How do you grip a surface made of loops and a short helical stretch, where small residues and exposed backbone lie among a few charged and hydrophobic side chains? That is the problem posed by this cupredoxin domain-containing protein from a Myxococcales bacterium, and the binder is a nanobody. Nothing here is measured in a lab: both the structures and the effects of substitutions are computer predictions.

Target: MKHAYAAALGIAAFFSLNCGSGDDGTPAANPAPAASSSSGGAAAAAATVTASGASFSPAEVRIKAGETVRWTFTGGSHNVVSGTSCAPDGKFTSGATKSSGTFDKTFDAAGTYEYYCDPHCGMGMKGKVIVE

Starting nanobody: EVQLVESGGGTVQPGGSLRLSCEVSGTGVSIIYMGWDRQAPGKQRELVATILSGGRIYYADSVKGRFAISRDKDKNTVYLEMNNLKPEDTAVYYCDVFTLSLVTGEYEESWGQGTQVTVSS

Backbone model:
């Protein structure tokens, strides 16, 4: 069985970004999902991040204190571990890797929360949540 | 094109050991990591251990201290030495290889057909 993914090196030919400061990810202030995300009964997340292949997309999201980010796992096996430089800081984790499903985290305190996929961090699979 | 030849599964009693191996071959690719997934009945596939080409190793928390991943760079063979096996380690284990295609420039993930590991009393 085989799955192909876009290269993780940022050779992605789209841009640009809505955000002025250069990050290596797409900073989506509010990734408006063309896909209607109404899954009945679930509380709406303020931002959704897809974990697939060797990347989180978008790599950076901005939310307000008290809001929830949802990670959706769609390609490969991934997790979400808070920390920098591929080292955990103990603030949150989705636990064991997942190949499907979601992980939700509500952020009550303002700050910048960096995170990574533990098995794929050495390939650059990282992201951040900016809570204002 | 990547080919995977895996072996080493079986049935053991709790506390037992098994060694899985997977020989990876192919042209037109650069191997980024090699590793092992597992899937127990009714559960999601879980990444068990990986070794990147640069040497970084990942283990799932559930297997740390009991499993050891290694590779033979000369033959592109990855091994999983599984010690102190427990009933919860019962699953189909898949060789898992992540490559960069030198033809398309895309990453590809490939899995073997799986080998059953059963830990039962």
């Amino acid at each position: 069985m085989k799955h192909a993914y876009a290269a993780a090196l940022g050779i992605a030919a789209f841009f640009s970004l809505n955000c002025g400061s250069g990050d290596d990810g797409t900073p989506a202030a509010n990734p408006a999902p063309a896909a209607s995300s109404s899954s009945g009964g679930a509380a709406a997340a303020a931002a959704t991040v897809t974990a697939s292949g060797a990347s989180f997309s978008p790599a950076e999201v901005r939310i307000k204190a008290g809001e929830t980010v949802r990670w959706t796992f769609t390609g490969g096996s991934h997790n979400v571990v808070s920390g920098t430089s591929c080292a955990p800081d103990g603030k949150f984790t989705s636990g064991a890797t997942k190949s499907s499903g979601t992980f939700d985290k509500t952020f009550d305190a303002a700050g910048t929360y960096e995170y990574y996929c533990d098995p794929h961090c050495g390939m650059g699979m990282k992201g951040k949540v900016i809570v204002e | 094109e990547v080919q995977l030849v895996e072996s080493g599964g079986g049935t053991v009693q709790p506390g037992g050991s098994l060694r899985l191996s997977c020989e990876v071959s192919g042209t037109g690719v650069s191997i980024i990591y090699m590793g092992w997934d597992r899937q127990a009945p009714g559960k999601q596939r879980e990444l068990v251990a990986t070794i990147l080409s640069g040497g970084r190793i990942y283990y799932a928390d559930s297997v740390k201290g009991r499993f050891a991943i290694s590779r033979d760079k000369d033959k592109n063979t990855v091994y999983l030495e599984m010690n102190n096996l427990k009933p919860e380690d019962t699953a189909v284990y898949y060789c898992d290889v992540f490559t960069l295609s030198l033809v398309t420039g895309e990453y590809e993930e490939s899995w073997g057909q799986g080998t059953q590991v059963t830990v039962s009393s």

Numbering runs sequentially along each chain, with no antibody scheme. Each mutant is built on and compared with the template, meaning the best design so far.

## Y58R + E108Q

Let's talk about Y58R + E108Q. The pair badly hurts predicted binding. In the template, CDR2's Tyr58 lies against target Asp118 and Pro119, while CDR3's Glu108 forms a salt bridge with target Lys2. The mutant gives up both a ring and a negative charge, but it has no reliable pose, so neither loss can be singled out.

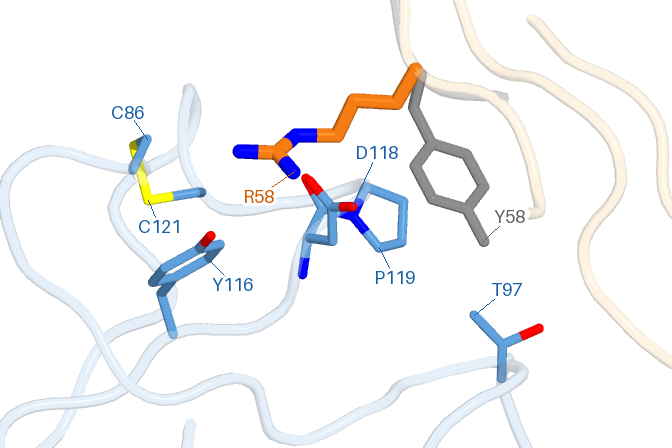
Y58R overlaid on the earlier pose near target Asp118 and Pro119, with the old side chain gray, the new one orange and target residues blue. Dashes in these pictures mark polar contacts in a single prediction; the text follows the consensus of the predictions, so the two can differ.

## I32P

Should the binder carry I32P, its predicted affinity rises. Ile32 in CDR1 touches target Met123, whereas proline makes no consistent contact. Elsewhere, binder Arg56 gains a hydrogen bond to the target's Cys86 backbone, and binder Phe98 reaches target His120. Proline may help indirectly by restricting the loop's shape. This mutant becomes the template.

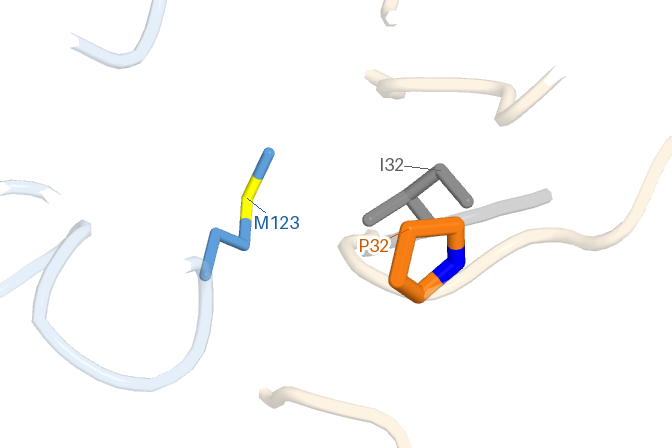
I32P beside target Met123.

## L52I

Compared with the template, L52I produces looser predicted binding. Both isomers rest on target Gly122 from CDR2, so the contacts don't explain the drop. Branching closer to the backbone may simply fit less well. Leu52 stays.

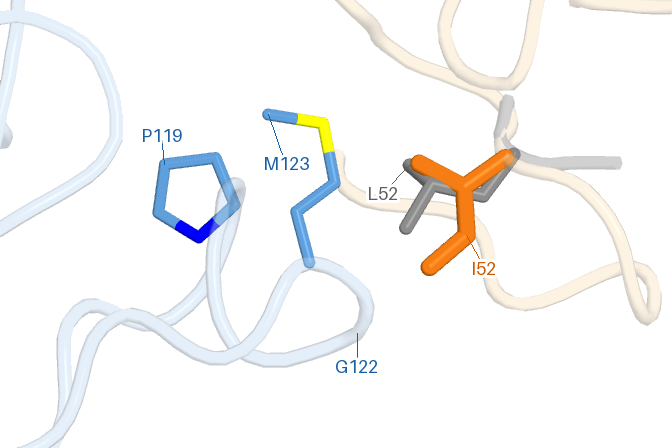
L52I near target Pro119, Gly122 and Met123.

## Y33I + Y107V

After Y33I + Y107V, the binder likely binds far more loosely. Ile33 in CDR1 still touches target His120 and Met123 but lacks tyrosine's hydrogen bond to His120. Val107 in CDR3 keeps side-chain contact with Met123, losing the bond to its backbone and the contact with target Ala54. Two rings go at once, so the blame cannot be divided. Both substitutions are dropped.

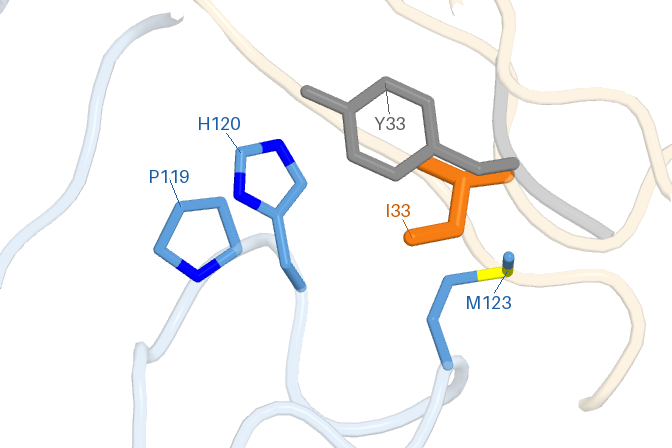
Y33I near target Pro119, His120 and Met123.

## R56K

Let's talk about R56K. It weakens modelled binding. Arg56 in CDR2 forms a salt bridge with target Asp118 and hydrogen bonds to the backbones of Cys86 and Asp118. Lysine only grazes them. Since the charge is unchanged, arginine's reach and multiple hydrogen bond donors are probably what count, and it is retained.

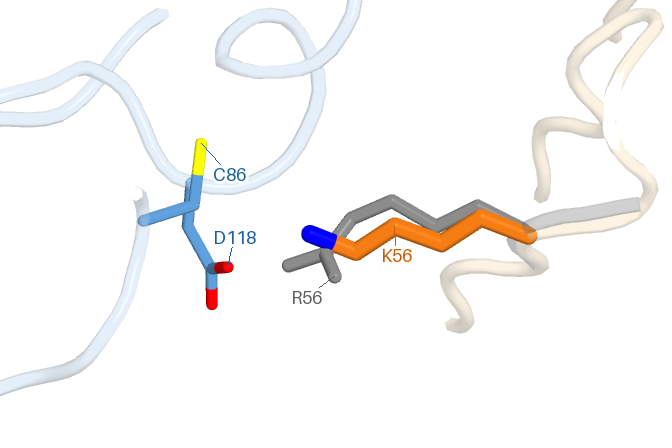
R56K beside target Cys86 and Asp118.

## Y33K

Should the binder carry Y33K, its affinity is expected to fall. Lysine preserves the hydrogen bond to target His120 but loses Met123, and binder Phe98 loses His120 too. A hydrogen bond alone apparently cannot replace a broad hydrophobic face here. The template is unchanged.

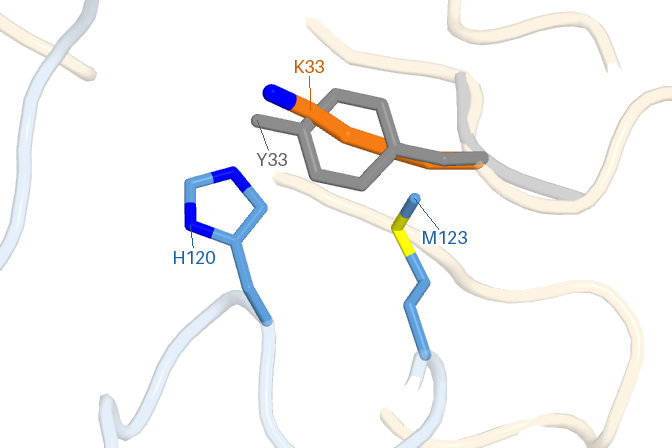
Y33K beside target His120 and Met123.

## T50L

Set against the template, T50L gives much looser computed binding. Thr50 in CDR2 only brushes target Pro119. Leucine makes fuller contact, but the pose moves: binder Tyr33 leaves target His120, and binder Leu52 leaves Gly122. The extra bulk seems to displace more useful contacts, so threonine stays.

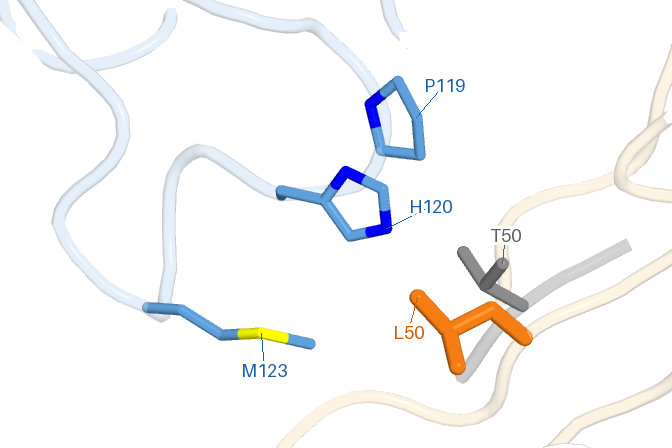
T50L near target Pro119, His120 and Met123.

## L52W

After L52W, the binder likely holds on more loosely. Tryptophan still meets target Gly122, but the pose shifts and binder Tyr58 loses target Thr97. The large ring may be hard to accommodate so close to the target's backbone. It is not kept.

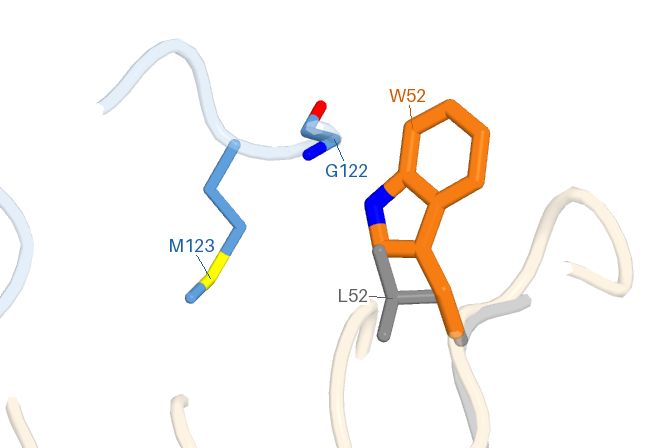
L52W beside target Gly122 and Met123.

## F98V

Let's talk about F98V. It sharply reduces predicted affinity. Phe98 in CDR3 spans target Gly53, His120 and Met123, while valine reaches only Met123. Binder Tyr33 also loses its hydrogen bond to His120, and framework Gln44 its bonds to target Ser99 and Ser100. The ring, which stays, probably helps seat the whole interface.

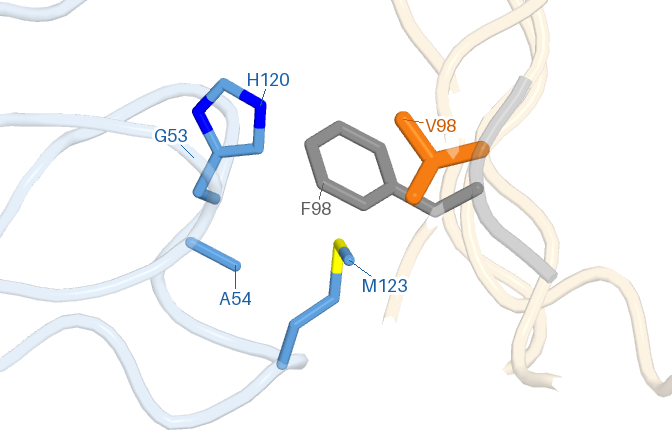
F98V among target Gly53, Ala54, His120 and Met123.

## Y58F

Should the binder carry Y58F, its modelled affinity holds about steady. Either ring lies against target Thr97, Asp118 and Pro119, suggesting that the hydroxyl adds little. The template keeps tyrosine.

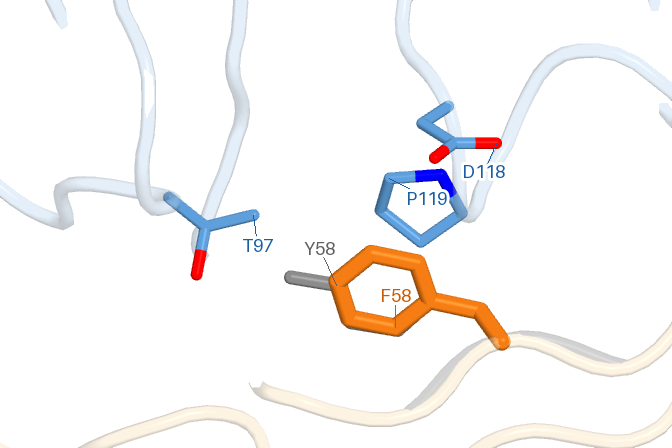
Y58F against target Thr97, Asp118 and Pro119.

## G54S + S110M

Relative to the template, G54S + S110M produces tighter predicted binding. Neither position 54 in CDR2 nor 110 in CDR3 consistently touches the target, before or after. Binder Phe98 picks up target Ala54, but the contacts reveal neither why nor which substitution matters. Both enter the template.

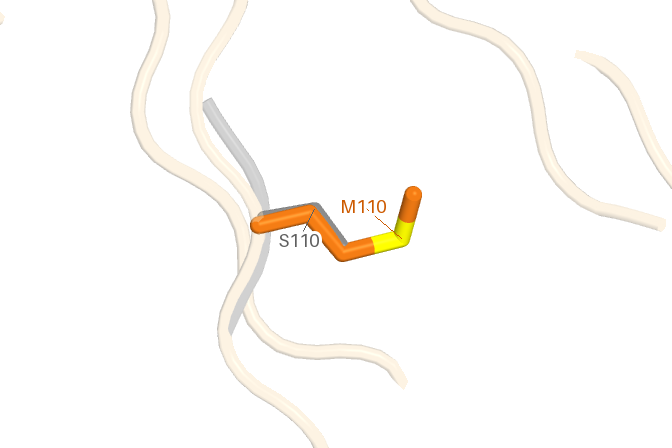
S110M, with no target residue near enough to show.

## L52S

After L52S, binding is likely looser. Serine gives up leucine's contact with target Gly122, presumably being too short to reach. With isoleucine and tryptophan also falling behind, the position seems to favor leucine's particular size and shape, and leucine remains.

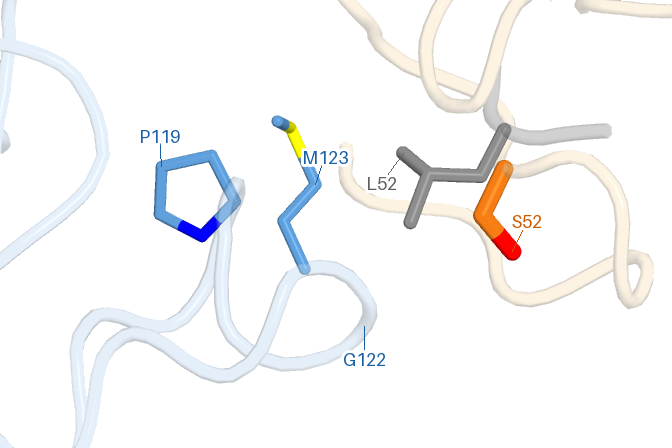
L52S near target Pro119, Gly122 and Met123.

## Y107E

Let's talk about Y107E. It hurts predicted binding. Tyr107 rests on target Met123, whereas glutamate makes only glancing contact with Met123 and Ala54. A carboxylate is probably a poor partner for these nonpolar side chains, and it is not carried forward.

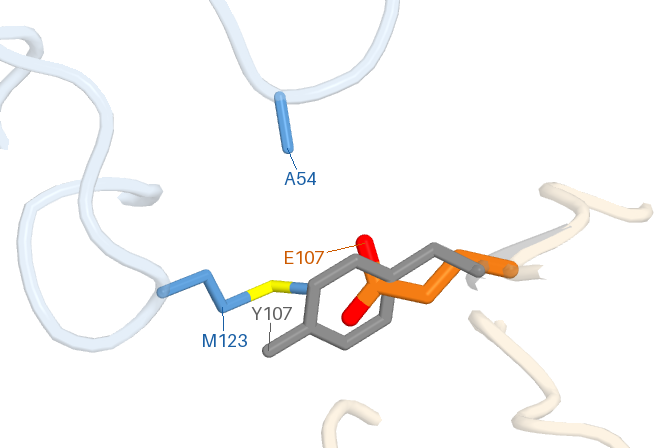
Y107E beside target Ala54 and Met123.

## Y33T + Y107W

Should the binder carry Y33T + Y107W, its computed affinity falls. Thr33 keeps target Met123 but loses His120. Trp107 adds contact with target Ala54 and a hydrogen bond to the Met123 backbone, yet binder Arg56 loses its salt bridge and backbone bonds. Tryptophan's own effect cannot be separated out, and neither substitution is kept.

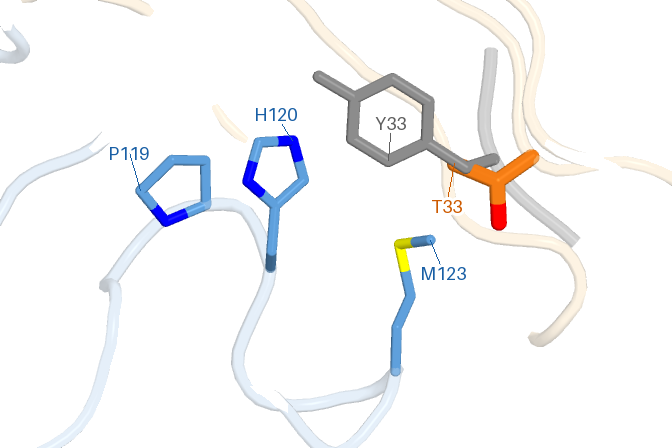
Y33T near target Pro119, His120 and Met123.

## Y33F

Compared with the template, Y33F yields tighter modelled binding. Phenylalanine covers target His120 and Met123 without tyrosine's hydrogen bond. In the framework, Gln44 gains contact with target Lys98, while Arg45 and Leu47 engage target Ser77. Together with the lysine result, this suggests that the ring matters more than the hydrogen bond. Phe33 joins the template.

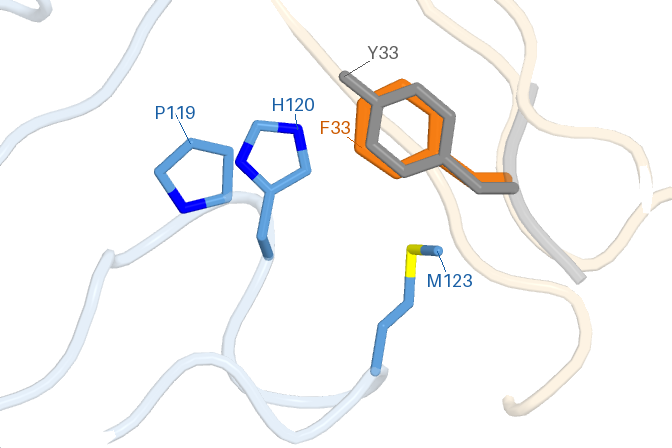
Y33F near target Pro119, His120 and Met123.

## F98A + E109T

After F98A + E109T, the binder likely binds much more weakly. Phe98 covers target Gly53, Ala54, His120 and Met123, but alanine just skims Met123. Position 109 in CDR3 makes only faint contact near target Gly75 either way. Ring loss is the likelier cause, given F98V, although this pair does not isolate it. The template stands.

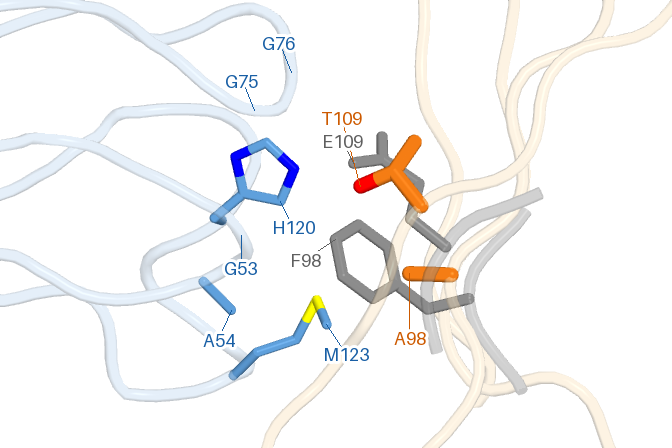
F98A + E109T with target Gly53, Ala54, Gly75, Gly76, His120 and Met123.

## F33Y + F98Y

Let's talk about F33Y + F98Y. It greatly weakens predicted binding. Both rings still meet target His120 and Met123, and Tyr98 adds a hydrogen bond to the target's Gly53 backbone while losing Ala54. However, the pose shifts, costing contacts from framework Gln44 and Arg45. Tyr33 already ranks below phenylalanine, and the hydroxyl at 98 may add crowding, though it is not tested alone. Neither is kept.

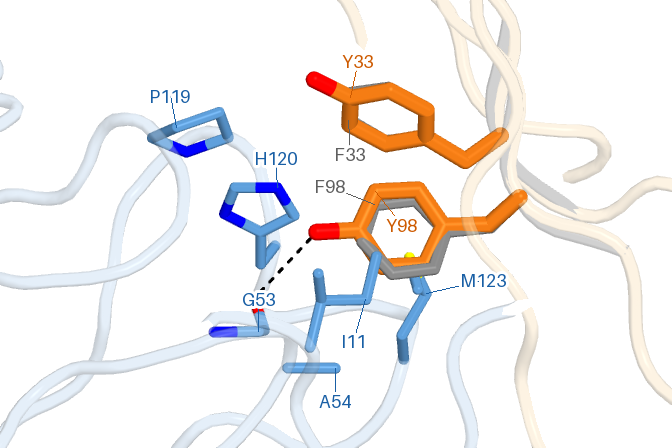
F33Y + F98Y near target Gly53, Ala54, Pro119, His120 and Met123.

## What the target wants

The best design carries I32P + Y33F + G54S + S110M. It has a confidently modelled interface and is predicted to bind far better than the starting nanobody.

Final nanobody: EVQLVESGGGTVQPGGSLRLSCEVSGTGVSIPFMGWDRQAPGKQRELVATILSSGRIYYADSVKGRFAISRDKDKNTVYLEMNNLKPEDTAVYYCDVFTLSLVTGEYEEMWGQGTQVTVSS

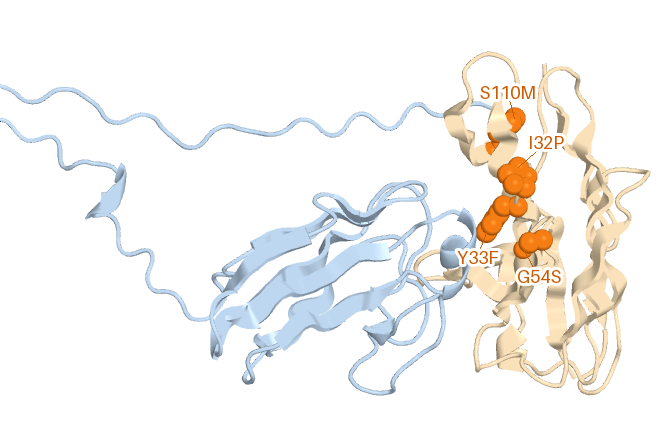
The final complex, with the target pale blue, the binder pale orange and side chains changed from the start shown as orange spheres.

The predictions favor hydrophobic rings around target His120 and Met123: phenylalanine at binder positions 33 and 98, with Tyr107 alongside on Met123. They also favor leucine at 52 against target Gly122, tyrosine or phenylalanine at 58 over Pro119, and arginine at 56 to link Asp118 with the Cys86 backbone. Framework Gln44, Arg45 and Leu47 engage target Ser77 and the Thr97 to Ser100 loop, though their importance is untested. Pro32 and the Ser54/Met110 pair appear to help without steady contact.

They argue against shrinking Phe98, placing lysine at 33 or 56 or glutamate at 107, and adding bulk at 50 or 52. An extra contact or hydrogen bond is no guarantee of improvement here, especially when it moves the rest of the binder.